Target, a BLUF domain-containing protein from Aureimonas: MLIRLTYASLLAHDCGPTCINDIVALSAPANQSRGITGVLAVDGERVLQILEGPKEAVVQLYEHIRKDDRHHGVVELDRAIIKAPHFEAWGMVKRSMADAVMLSETL

Starting design, a 75-residue minibinder: PSMEEFIMRSLDKFHSFRIPFVEAGTPEGLELLKWAHSFMKNLHKFAKEQGVSKKNLKEMERKIKDVEDIIKALQ

In silico complex, binder last:
């Protein structure tokens, strides 16, 4: 079963531009999180991320993300069952906040 | 979609985030709600510049005030 999960959070005070790159790497399906794609958007200290993939994999990754000390105040915005991933060809893509909201409107 | 349709959909999406931000019940949820309010205000300014209809500008104003009132109630 495939799901889409959207959350927002706040970057820790000491998470600068290089820290953002590490967050992108954490969100990438590089190791055990196969089949996960999505969008990561950052606006100042505000983060919005959309994750799509198999439910168990997405939920497991989200729990790791929630425990990451480089951000806090994680709020789940949406969770939906989907028939197919929208971002499958893209992998994990860093986008502007406006682009991320636009992409969620087309889903 | 037209520029006006896109602007209105974007405002509606950010307005919808008020629900989970309030339900979080945390200082961070309130900060994210304030961020959504600020984004909506910036989008309203952009809408004026783009010539969005008076009807839709008023609709945006109502939704922005809704979020503002929620923030005031939580502070």
């Amino acid at each position: 079963m495939l799901i889409r999960l959207t959350y927002a959070s706040l970057l820790a005070h000491d998470c600068g531009p290089t820290c953002i790159n590490d967050i992108v790497a954490l969100s990438a399906p590089a190791n055990q999180s196969r089949g996960i794609t999505g969008v990561l958007a950052v606006d100042g200290e505000r983060v919005l991320q959309i994750l799509e993939g198999p439910k168990e994999a997405v939920v497991q990754l989200y729990e790791h993300i929630r425990k990451d000390d480089r951000h806090h105040g994680v709020v789940e915005l949406d969770r939906a069952i989907i028939k197919a991933p929208h971002f499958e060809a893209w992998g994990m893509v860093k986008r502007s906040m406006a682009d991320a909201v636009m992409l969620s409107e087309t889903l | 979609p037209s520029m006006e349709e896109f602007i209105m959909r974007s405002l509606d999406k950010f307005h919808s985030f008020r629900i989970p931000f309030v339900e979080a019940g945390t200082p961070e949820g309130l900060e994210l709600l304030k961020w959504a309010h600020s984004f909506m205000k910036n989008l309203h300014k952009f809408a004026k510049e783009q010539g969005v209809s008076k009807k839709n500008l008023k609709e945006m104003e109502r939704k922005i005030k809704d979020v503002e009132d929620i923030i005031k109630a939580l502070q």

The site spanned a set of target strands and a neighbouring helical stretch. The strands offered nonpolar side chains (Ala8, Leu10, Leu48, Val75, Leu77) alongside charged ones (Asp43, Arg46, Asp78), and the helical stretch added Met97, Val101, Met102 and Glu105. The binder covered this surface with two helices. Every structure and every verdict on binding here came from computational prediction, not from measurement.

Each mutant carried one substitution in the binder and was compared with the incumbent, the best design up to that point.

## Mutant 1: Pro20Leu

Pro20, in the binder's first helix, rested against target Leu77 and was replaced with leucine. By the model, this mutant was far less likely to bind. No reliable bound arrangement emerged. Proline often bends a helix, so its loss may have altered a shape that suited the site.

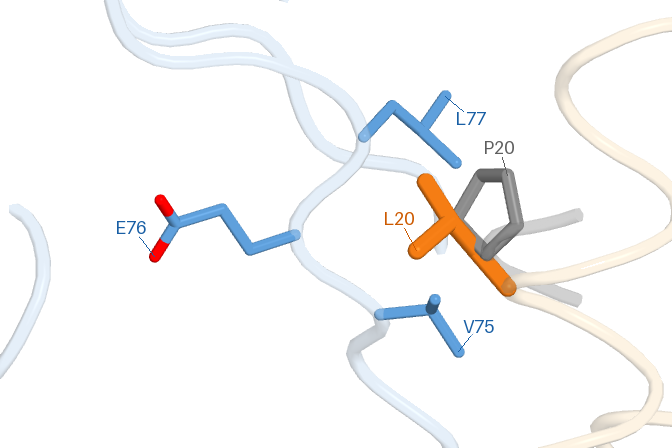
Pro20Leu, with the old side chain in gray, the new one in orange, and target Val75, Glu76 and Leu77 in blue. Each close-up shows one of several predicted models, with close polar atoms joined by dashes; the discussion ignores those that don't recur across predictions.

## Mutant 2: Trp35Val

Trp35Val replaced a second-helix tryptophan that hydrogen-bonded to target Asp43 and lay against Arg46 and Met97. The model rated binding much less likely and could not place the mutant with confidence. Valine has neither the indole's broad face nor its hydrogen-bond donor, and either loss could have mattered.

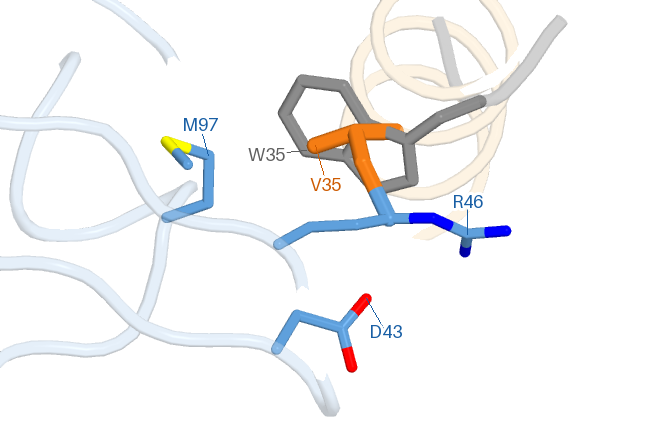
Trp35Val beside target Asp43, Arg46 and Met97.

## Mutant 3: Leu32Val

Leu32, in the second helix, sat on target strand residues Ala8, Ser9, Leu10 and Val75. Shortening it to valine made the design far less likely to bind, according to the model. Its placement became uncertain. Valine branches next to the backbone, which probably suited both the helix and this patch less well.

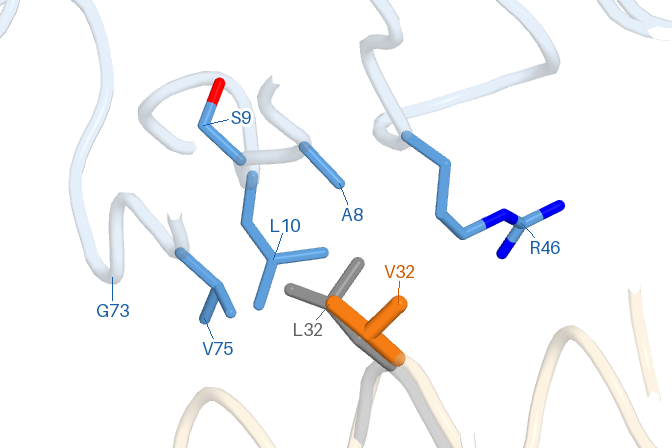
Leu32Val laid onto the incumbent's pose, near target Ala8, Ser9, Leu10 and Val75.

## Mutant 4: Pro20Trp

Pro20Trp put a large aromatic ring where the binder's proline had met target Leu77. The predicted likelihood of binding fell steeply, and no dependable complex remained. As with leucine, the extra bulk or a change in helix shape could have been responsible; the two mutants did not separate these explanations.

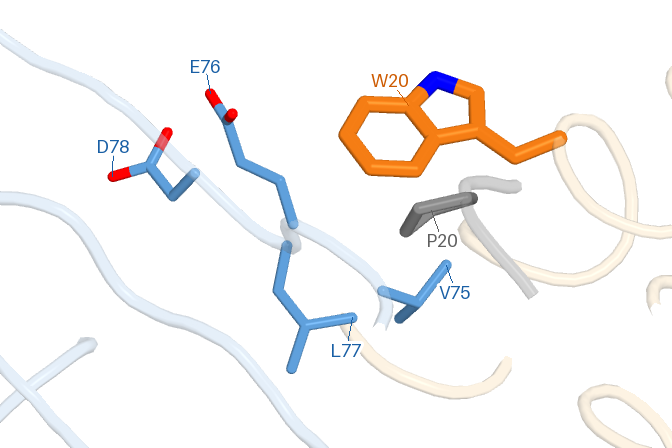
Pro20Trp with target Val75, Glu76, Leu77 and Asp78.

## Mutant 5: Phe21Val

The ring of Phe21, in the first helix, covered target Ala8, Val75 and Leu77. With valine in its place, the design was much less likely to bind in the model, which found no convincing fit. Valine kept the nonpolar character but was presumably too short to span the patch.

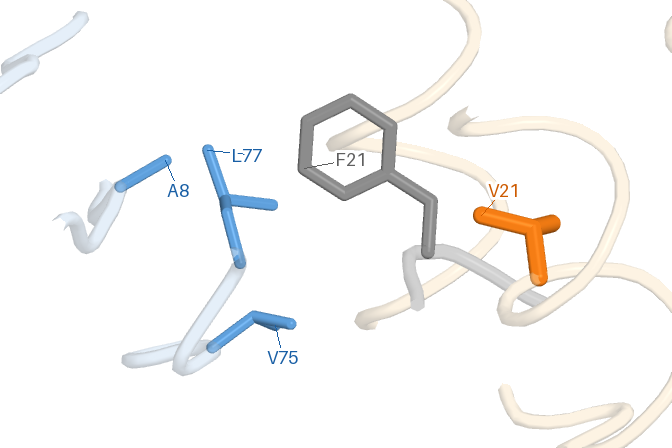
Phe21Val facing target Ala8, Val75 and Leu77.

## Mutant 6: Trp35Asp

Trp35Asp exchanged the binder's indole, which touched target Asp43, Arg46 and Met97, for a short acidic group. Binding became far less likely by the model's estimate, and the new contacts could not be trusted. Like valine, aspartate gave up both ring and donor, and its charge may also have repelled Asp43.

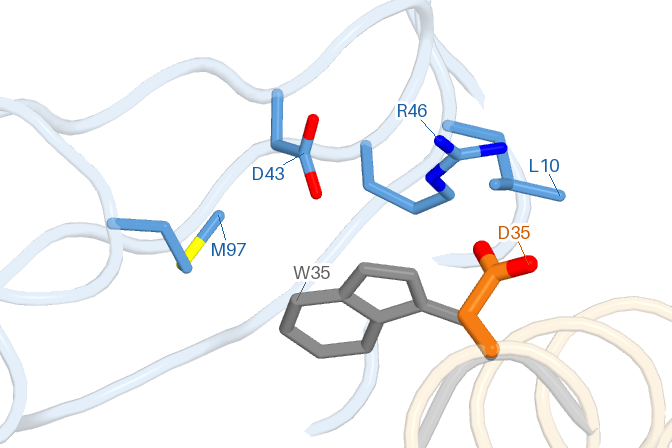
Trp35Asp superimposed on the incumbent's pose, with target Leu10, Asp43, Arg46 and Met97.

## Mutant 7: Phe14Met

Phe14, in the first helix, leaned on target Met97 and Val101 and was changed to methionine. The model judged this mutant more likely to bind, and it became the incumbent. Met14 touched only Val101. Elsewhere, binder Arg9 reached target Met102 and binder Lys13 reached Ser104, while binder Leu32 lost Ser9. A flexible, unbranched chain may have let the helix settle more comfortably than the rigid ring had.

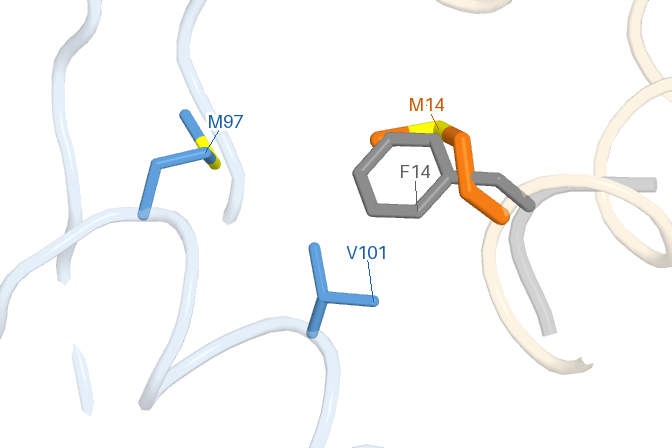
Phe14Met next to target Met97 and Val101.

## Mutant 8: Leu32Ile

In the new incumbent, binder Leu32 contacted target Ala8 and Leu10. Its isomer isoleucine left the design far less likely to bind, by the model, with no well-defined position on the target. Volume was unchanged, so shape was the probable cause: isoleucine, like valine, branches at the beta carbon.

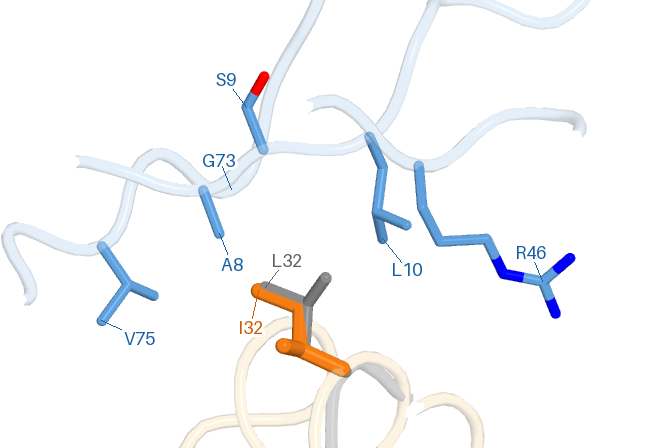
Leu32Ile laid onto the incumbent's pose, near target Ala8, Leu10, Arg46 and Val75.

## Mutant 9: Met14Leu

Met14Leu introduced a branch into the binder side chain that touched target Val101. The modelled chance of binding dropped sharply, and no credible interface was predicted. Together with the phenylalanine comparison, this suggested that the position needed methionine's slim, adaptable shape as well as its hydrophobicity.

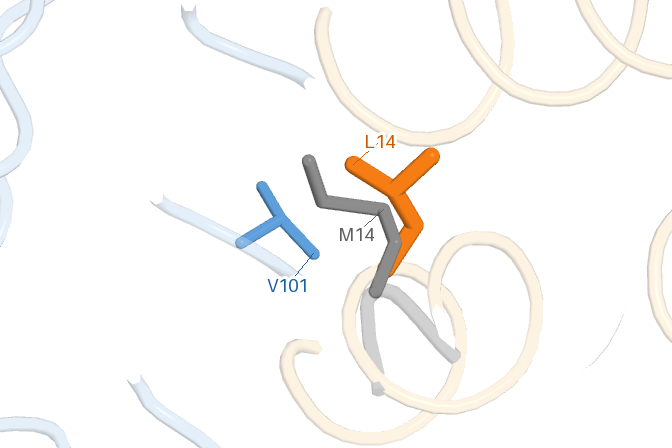
Met14Leu overlaid on the incumbent's pose, beside target Val101.

## Mutant 10: Lys13Tyr

Lys13, in the first helix, lay along target Val101, Ser104 and Glu105. Tyrosine there made binding less likely in the model. Tyr13 kept only the Ser104 contact, and binder Arg9 came away from target Met102. The stiff ring probably followed this surface less well, and it removed a positive charge near acidic target residues.

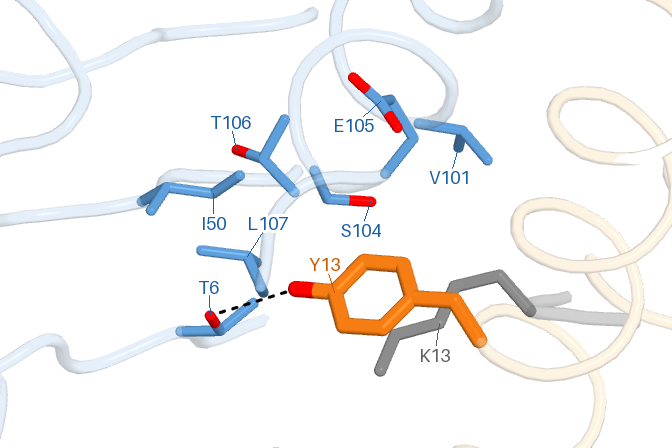
Lys13Tyr among target residues including Val101, Ser104, Glu105 and Thr106.

## Mutant 11: Phe21Gly

Phe21Gly removed the whole binder side chain that covered target Ala8, Val75 and Leu77. The mutant was far less likely to bind, by the model, and could not be positioned reliably. This agreed with the valine result in pointing to a need for bulk, although glycine may also have loosened the helix.

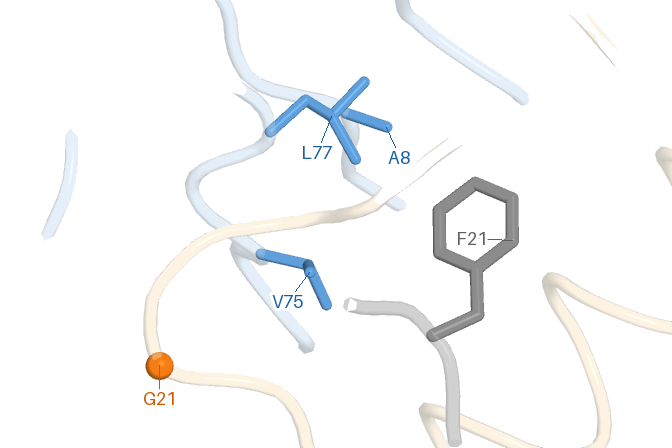
Phe21Gly placed on the incumbent's pose, with target Ala8, Val75 and Leu77.

## Mutant 12: Lys13Leu

Lys13Leu offered a purely nonpolar side chain where the binder's lysine met target Val101, Ser104 and Glu105. The model found binding much less likely and gave no trustworthy complex. As with tyrosine, the loss of lysine's charge or flexible reach was a plausible cause.

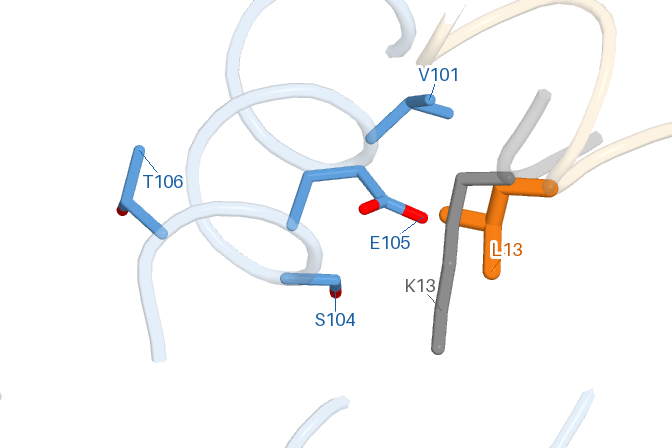
Lys13Leu near target Val101, Ser104, Glu105 and Thr106.

## Mutant 13: Ala24Ile

Ala24, in the first helix, only grazed target Val75 and was enlarged to isoleucine. By the model's reckoning, the result was far less likely to bind. Ile24 made no consistent contact with the target. Crowding within the binder was possible, but the contacts did not explain so large a drop.

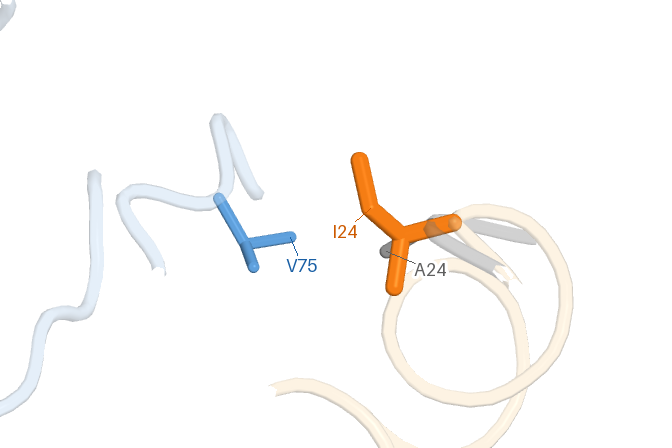
Ala24Ile beside target Val75.

## Mutant 14: Phe6Ile

Phe6, early in the first helix, rested on target Ala98 and Met102. Substituting isoleucine lowered the predicted likelihood of binding. Ile6 still met Met102 but no longer reached Ala98, so the smaller side chain probably covered less of the target helix.

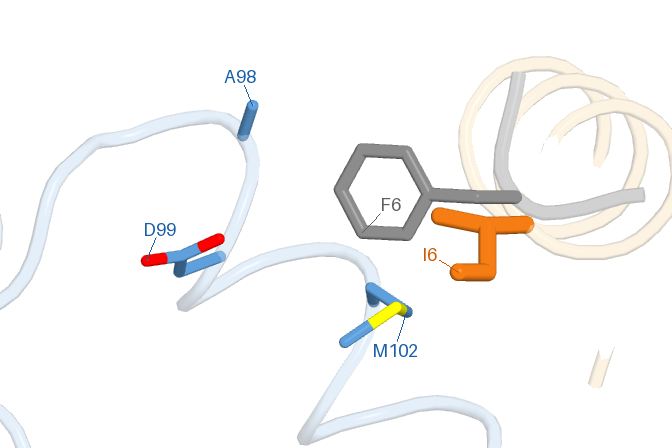
Phe6Ile with target Ala98, Asp99 and Met102.

## Mutant 15: Phe39Ile

Phe39, in the second helix, pressed against target Met97 and Ala98. With isoleucine there, the design was more likely to bind, by the model, and Phe39Ile joined Phe14Met in the incumbent. Ile39 kept both contacts, while those of the first helix changed. Binder Lys13 formed a salt bridge with target Asp78, binder Phe6 met Thr106, and binder Met14 met Met97. Binder Arg9, Lys13 and Phe17 lost target Met102, Ser104 and Leu48, respectively. Removing the ring may have given the binder room to seat itself better.

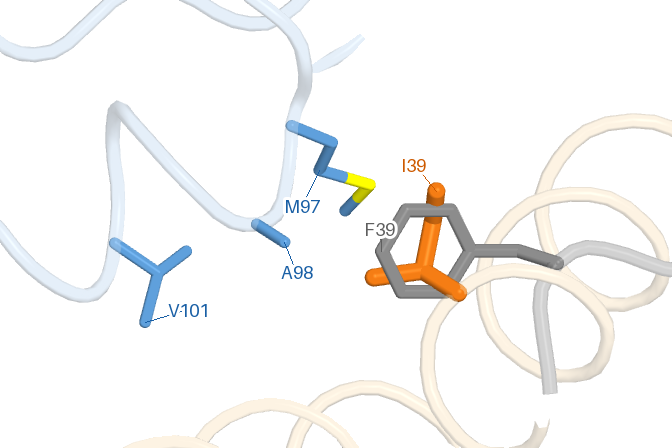
Phe39Ile facing target Met97, Ala98 and Val101.

## Mutant 16: Phe17Val

Phe17, in the first helix, bridged target Leu77 on a strand and Met97 on a helix. Cutting it back to valine made binding far less likely in the model, which settled on no clear arrangement. Valine was probably too small to connect the two parts of the site.

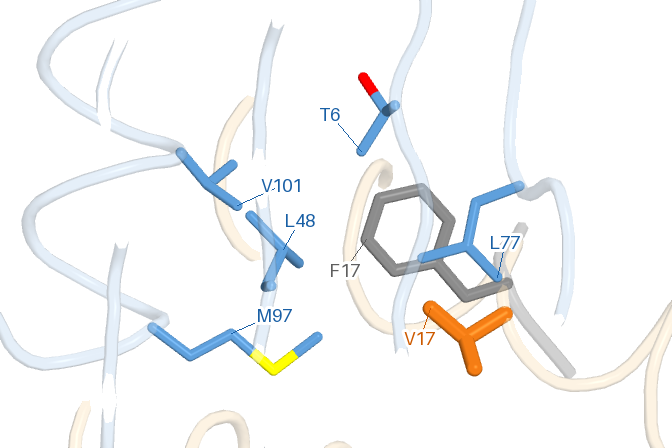
Phe17Val laid onto the incumbent's pose, near target Leu48, Leu77, Met97 and Val101.

## Mutant 17: Glu28Asn

Glu28, in the second helix, touched target Leu10, His72 and Gly73 and hydrogen-bonded to His72. The asparagine mutant came out of the model much less likely to bind, with its orientation unresolved. Asparagine can form hydrogen bonds too, but a shorter, neutral side chain may have been unable to hold this target loop.

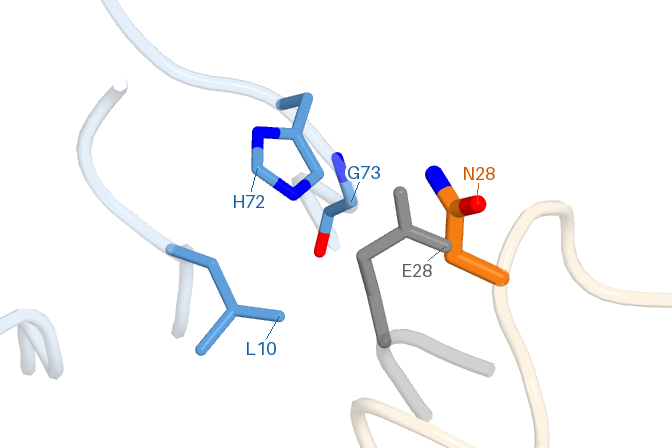
Glu28Asn beside target Leu10, His72 and Gly73.

## Mutant 18: Lys13Asn

Lys13Asn replaced the binder lysine that now paired with target Asp78 and lay against Val101. The model rated the mutant less likely to bind. The binder shifted, and Asn13 hydrogen-bonded to target Thr106 and to the backbone of Val101 and Met102. Binder Phe6 traded target Thr106 for Ala98, binder Met14 lost Met97, and binder Glu31 lost its salt bridge with Arg46. The new hydrogen bonds apparently did not make up for the lost charge pairs and packing.

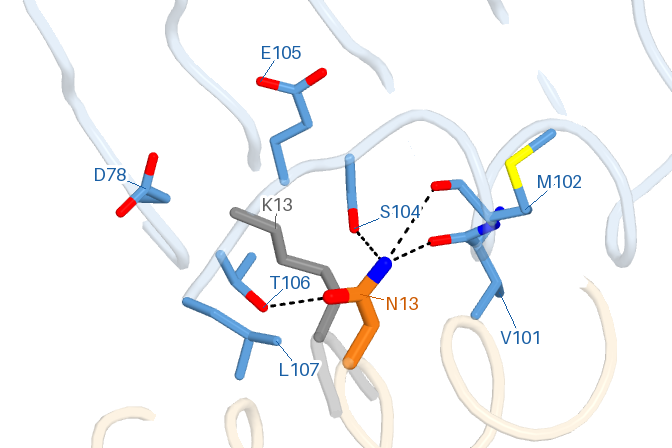
Lys13Asn among target residues including Asp78, Val101, Met102 and Thr106.

## Mutant 19: Ile39Ser

Ile39Ser put a small polar residue where the binder's isoleucine touched target Met97 and Ala98. Binding was more likely according to the model, and the substitution was kept. Ser39 touched only Met97, but binder Met14 gained target Ala98, binder Phe17 regained Leu48, and binder Glu31 packed against Arg46. The progression from phenylalanine through isoleucine to serine suggested that less bulk here let neighbouring residues fit more closely.

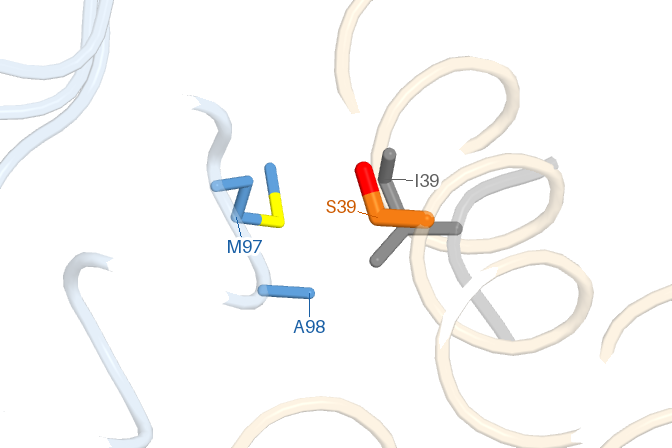
Ile39Ser next to target Met97 and Ala98.

## The final design

The best design overall: PSMEEFIMRSLDKMHSFRIPFVEAGTPEGLELLKWAHSSMKNLHKFAKEQGVSKKNLKEMERKIKDVEDIIKALQ

It differed from the start by Phe14Met and Phe39Ser. By the model, it was far more likely to bind than the starting design, and its interface was predicted with confidence.

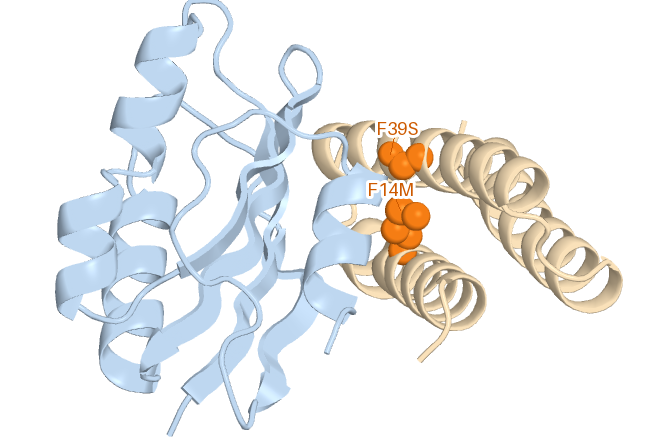
The whole final complex, with the target in pale blue, the binder in pale orange, and the substituted side chains Met14 and Ser39 as orange spheres.

## What the target wanted from a binder

The predictions favored a nonpolar centre with closely matched shapes. Binder Phe17 and Phe21 supplied large rings over the target strands around Leu77, and binder Trp35 combined broad packing with a hydrogen bond to target Asp43. Over target Ala8 and Leu10, position 32 preferred leucine to beta-branched residues. Against the target's helical stretch, the favored binder residues were phenylalanine at 6, flexible methionine at 14 and a small residue such as serine at 39.

Around that centre, the model favored long, charged side chains: binder Lys13 near target Asp78, and binder Glu28 at target His72. Binder Glu31 also paired with target Arg46, although it was never varied.

The predictions argued against shrinking the binder's aromatics at 6, 17, 21 and 35, placing neutral residues at 13 or 28, and putting bulkier ones in place of Pro20 or Ala24. Added hydrophobic bulk was no general route to better predicted binding, since the best residue tried at 39 was the smallest and most polar.